Target, a winged helix-turn-helix transcriptional regulator from Ferrovibrio: MSGDKTTHNGTGDTLGVFNLQDAPGHLLRRCQQLAVDLYTAEVGSNGLTPRQFALLLAIYQKSGISQVDLVRQTGIDRSTVAEMVARLIKRGLLIRQRTESDRRTNALAVTPEGERQLRAAQPGVARAQDRILDPLPAGKREEFITLLRQLVDTLEARP

Starting minibinder, 88 residues: SEEEDSDEDLSPEDKEELYQVILDYMYELMKDFEKKKGIKVSEKAKEAMEADVKEAYKKGGLDRFMRKFGLFDEYLEEYLKSLYKLSQ

The site combines a nonpolar helical face (target Ala82, Val85, Ala86, Ile89) with a largely basic rim (target Arg78, Lys90, Arg96, Arg104). Binder helix 1 makes most of the starting contacts. All structures and binding effects here are computed, not measured. Each variant is built on and compared with the reference, the best design so far.

## Variant 1: Val21Leu

The binder bearing Val21Leu is predicted to underperform the reference. Val21, in helix 1, rests against target Ala82, Val85 and Ala86, and its backbone hydrogen-bonds to target Gln67. The variant cannot be placed reliably, so crowding by the longer leucine is only an inference. Val21 stays.

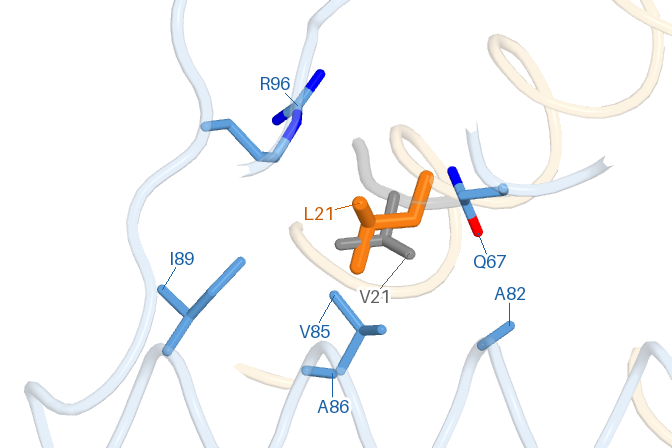
Val21Leu beside target Gln67, Ala82, Val85 and Ala86, with the old side chain gray, the new one orange and target residues blue. Here and below, any dashes link polar atoms that lie close in one sampled model; the description keeps to bonds found in a majority of the models.

## Variant 2: Tyr27Glu

Tyr27Glu is modelled as roughly affinity-preserving. Tyr27, in helix 1, lies against target Arg104 and Thr105 and hydrogen-bonds to the arginine. Glutamate makes no lasting contact, and binder Glu43 and Glu50 lose their salt bridges to Arg104. New packing of binder Leu29 against target Arg78 may compensate, or the lost contacts may matter little. Tyr27 stays.

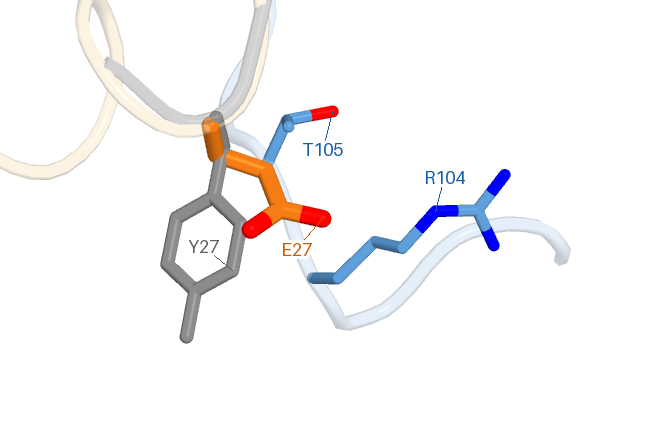
Tyr27Glu near target Arg104 and Thr105.

## Variant 3: Leu10Trp and Glu28Leu

With Leu10Trp and Glu28Leu, affinity is expected to decrease. Binder loop residue Leu10 only grazes target Arg87, whereas Glu28, in helix 1, hydrogen-bonds to the backbone of target Gln67 and Val68. No dependable complex emerges. A leucine side chain cannot make those bonds, a plausible cause, but neither substitution is tested alone. Both are dropped.

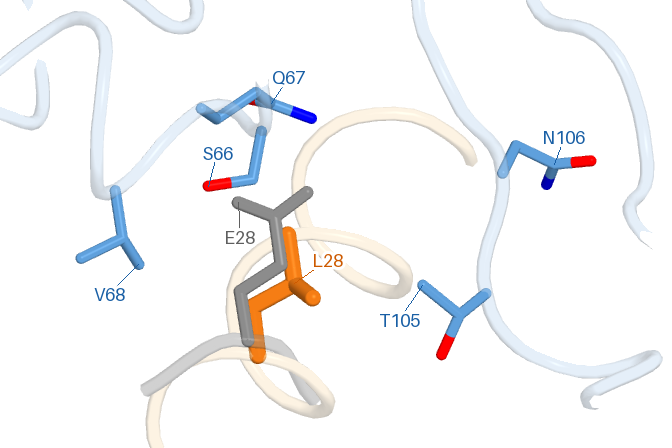
Glu28Leu near target Ser66, Gln67 and Val68.

## Variant 4: Lys46Tyr and Asp63Arg

If the binder takes Lys46Tyr and Asp63Arg, its complex is predicted to form far more readily. In helix 2, tyrosine lies against target Arg104, as lysine does. In helix 3, Asp63 has no stable partner, while Arg63 packs against target Glu83 and forms a salt bridge with it, despite the nearby positive charge of target Arg87.

Binder Lys31 also gains a hydrogen bond to the backbone of target Arg104, as binder Tyr27 loses its bond to that residue. The new charge pair is an appealing explanation, but the substitutions cannot be credited separately. Both enter the reference.

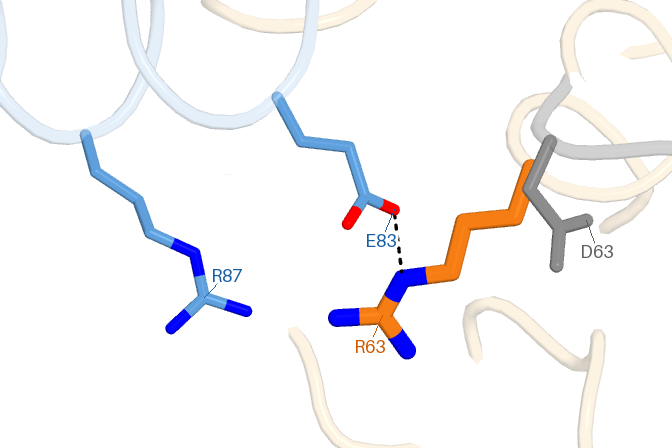
Asp63Arg near target Glu83 and Arg87.

## Variant 5: Glu28Arg and Tyr46Gln

The binder bearing Glu28Arg and Tyr46Gln falls far below the reference in the predictions. Its bound position is uncertain. Arginine cannot replace Glu28 as a hydrogen-bond acceptor for the target backbone, and glutamine removes the ring lying against target Arg104. Either could contribute, and neither is kept.

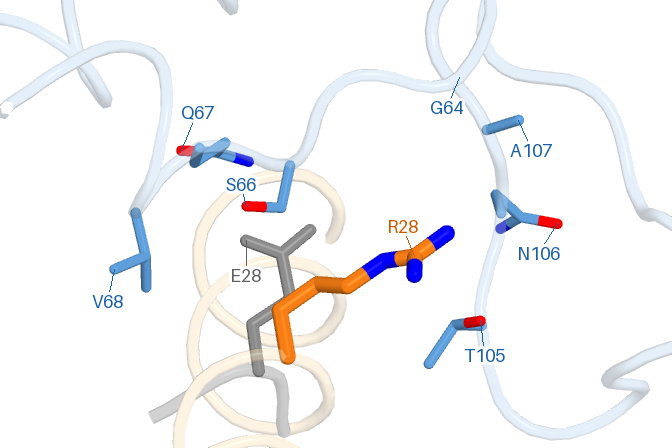
Glu28Arg beside target Ser66, Gln67, Val68 and Thr105.

## Variant 6: Asp24Arg and Tyr25Lys

The pair Asp24Arg and Tyr25Lys is modelled as strongly affinity-lowering. In helix 1, Asp24 forms a salt bridge with target Arg96 and a hydrogen bond with target Asn106, while Tyr25 covers target Gln67, Val68 and Arg78. The variant yields no trustworthy arrangement, but positive charges facing these arginines would probably be repelled. The reference stands.

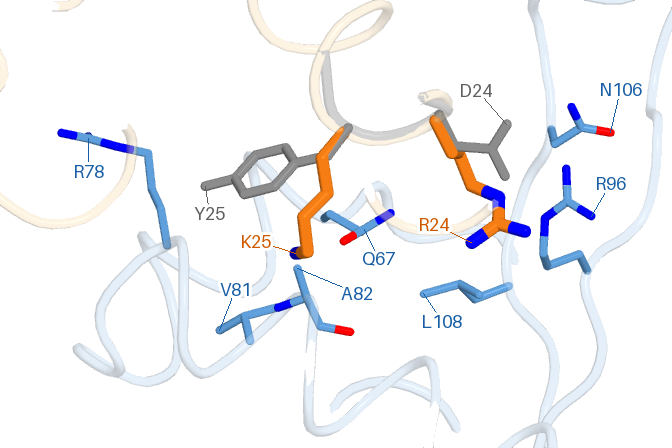
Asp24Arg and Tyr25Lys laid onto the earlier design's pose, near target Gln67, Arg78, Arg96 and Asn106.

## Variant 7: Leu18Met

With Leu18Met, predicted affinity decreases. Leu18, in helix 1, touches target Glu83 and Ala86. Methionine retains only Glu83, and binder Arg63 stops packing against that glutamate. Leucine's shape seems to fit this surface better, and it stays.

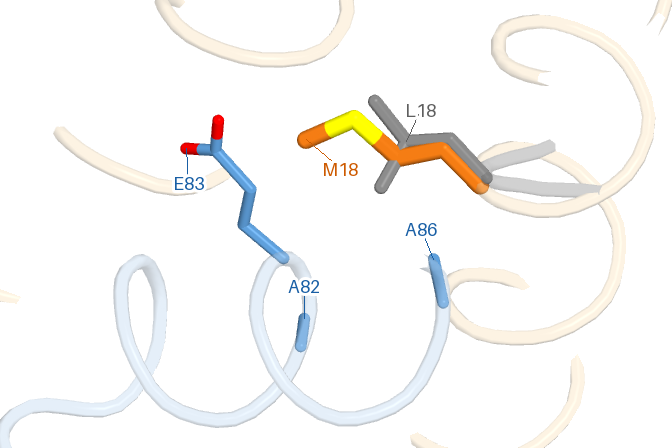
Leu18Met near target Ala82, Glu83 and Ala86.

## Variant 8: Glu17Ile

If the binder undergoes Glu17Ile, the complex is expected to form more readily. Glu17, in helix 1, holds a charged side chain against nonpolar target Ala86 and Ile89. Isoleucine keeps those contacts and adds target Lys90, probably matching this hydrocarbon surface better. Binder Glu13 and Gln20 also gain packing against target Lys90 and Arg96, respectively. Ile17 joins the reference.

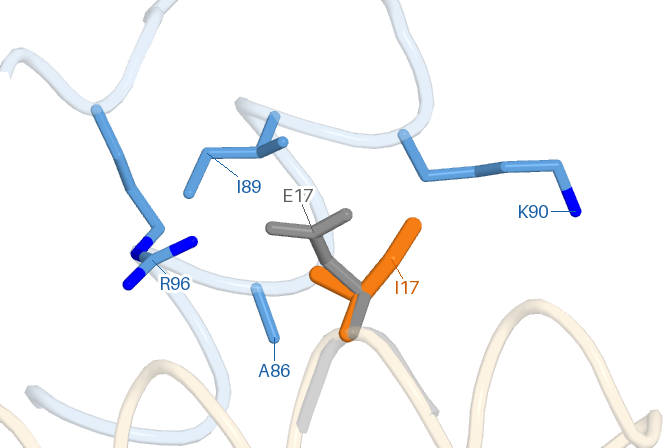
Glu17Ile beside target Ala86, Ile89, Lys90 and Arg96.

## Variant 9: Tyr25Met

The binder bearing Tyr25Met is predicted to outperform the reference. Methionine keeps tyrosine's contacts with target Gln67 and Arg78 and trades target Val68 for Val81 and Ala82. Binder Leu29, Met66 and Leu71 gain contacts with target Arg78, Ala82 and Asp77, respectively. A flexible, uncharged chain may let the helices settle more closely. Met25 is carried forward.

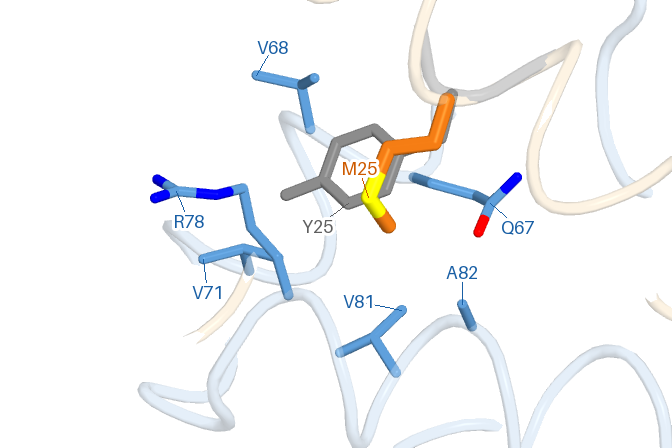
Tyr25Met among target Gln67, Val68, Arg78, Val81 and Ala82.

## Variant 10: Leu76Lys

Leu76Lys is computed to be affinity-lowering. Leu76, in helix 4, leans on target Arg78. Lysine puts a like charge there, and binder Met25 and Met66 both lose target Ala82, with Met66 now touching Arg78. Repulsion plausibly disturbs the neighboring packing. Leu76 stays.

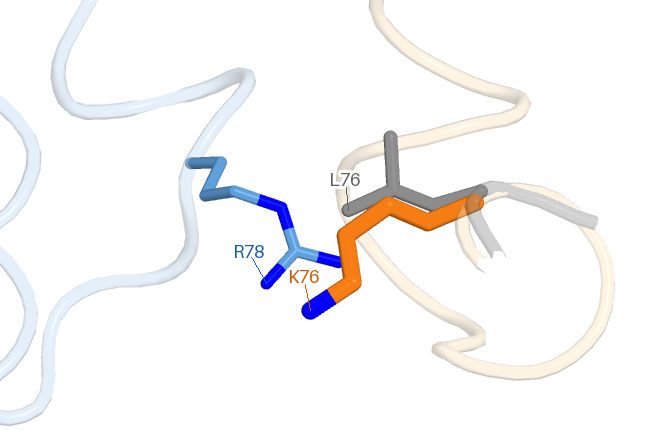
Leu76Lys beside target Arg78.

## Variant 11: Leu18Pro

With Leu18Pro, affinity is expected to drop sharply. Proline touches target Ala86 as leucine does, but binder Met25 loses target Val81 and Ala82, and binder Glu13 no longer packs against target Lys90. Proline lacks the backbone NH that a helix needs, so distortion of helix 1 could explain these distant losses. Leu18 stays.

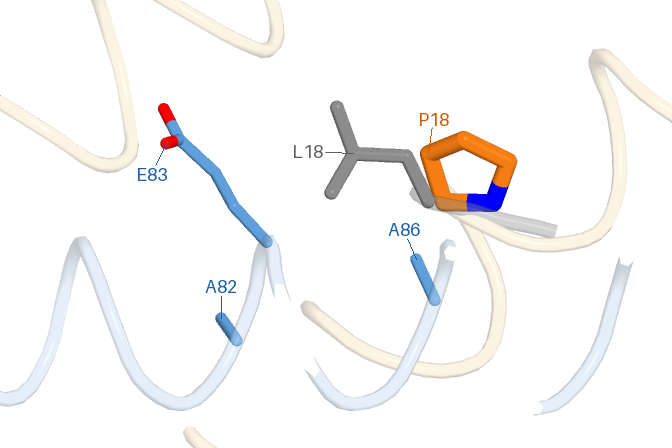
Leu18Pro near target Ala82, Glu83 and Ala86.

## Variant 12: Leu71Ile

After Leu71Ile, the complex is predicted to form about as readily. Leu71, in helix 3, rests against target Asp77, while isoleucine only brushes Asp77 and neighboring Arg78. This contact appears to contribute little. The reference keeps Leu71.

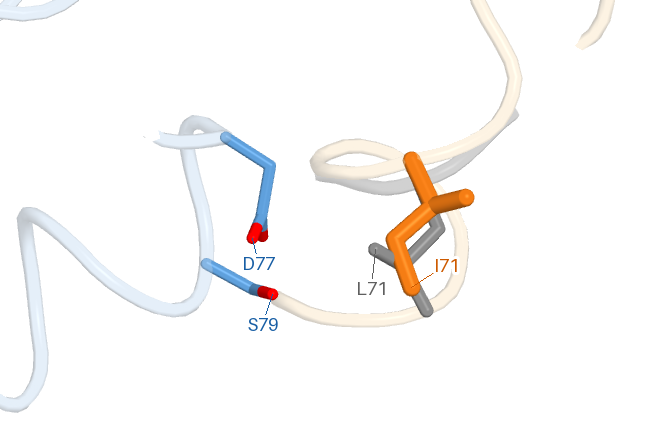
Leu71Ile near target Asp77 and Ser79.

## Variant 13: Glu47His

The binder bearing Glu47His is modelled as performing like the reference. Either side chain at this helix 2 position hardly reaches target Arg104. Binder Lys31 and Glu50 lose their hydrogen bond and salt bridge to that residue, apparently at little cost. Glu47 stays.

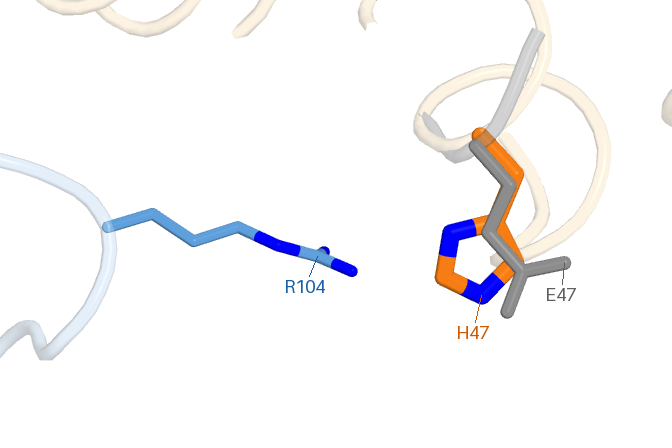
Glu47His near target Arg104.

## Variant 14: Tyr46Phe

Tyr46Phe is predicted to be roughly affinity-preserving. Both rings lie against target Arg104, which suggests that the hydroxyl is dispensable. Tyr46 stays.

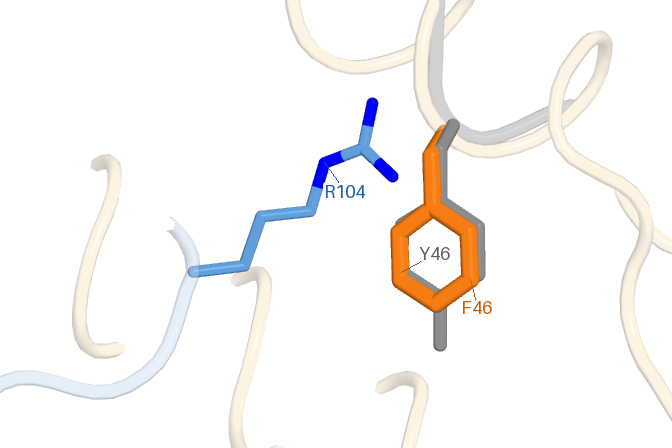
Tyr46Phe beside target Arg104.

## Variant 15: Phe72Asn

With Phe72Asn, computed affinity stays about level. This binder loop position only skims target Arg78 before and after, so the ring seems to add little. Binder Met25 loses target Ala82 without an evident penalty. Phe72 stays.

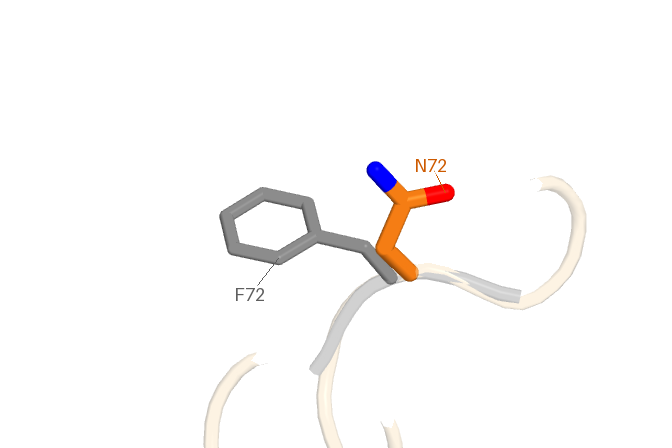
Phe72Asn, with no target residue close enough to be drawn.

## Final design and site preferences

The best design carries Glu17Ile, Tyr25Met, Lys46Tyr and Asp63Arg, and is predicted to bind far better than the start: SEEEDSDEDLSPEDKEILYQVILDMMYELMKDFEKKKGIKVSEKAYEAMEADVKEAYKKGGLRRFMRKFGLFDEYLEEYLKSLYKLSQ

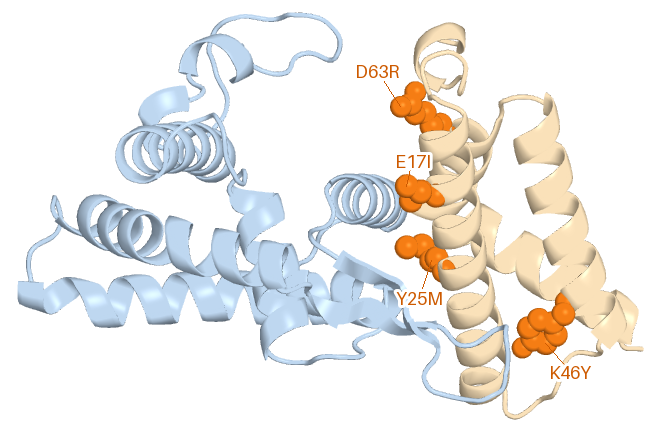
The final complex, with the target pale blue, the binder pale orange and side chains that differ from the start as orange spheres.

The predictions favor an unbroken helix 1 that presents nonpolar side chains to the target helix spanning Val81 to Lys90: isoleucine at binder position 17, leucine at 18, compact valine at 21 and flexible methionine at 25. They also favor keeping binder Asp24 for target Arg96 and Asn106, and binder Glu28 for the backbone of target Gln67 and Val68, although that evidence comes from paired substitutions. An aromatic ring at binder position 46 against target Arg104 and arginine at 63 facing target Glu83 are favored together.

Binder positions 27, 47, 71 and 72 tolerate the substitutions tried. The predictions disfavor leucine at 21, methionine and especially proline at 18, and positive charge facing target Arg78 or Arg96, most clearly in place of binder Leu76.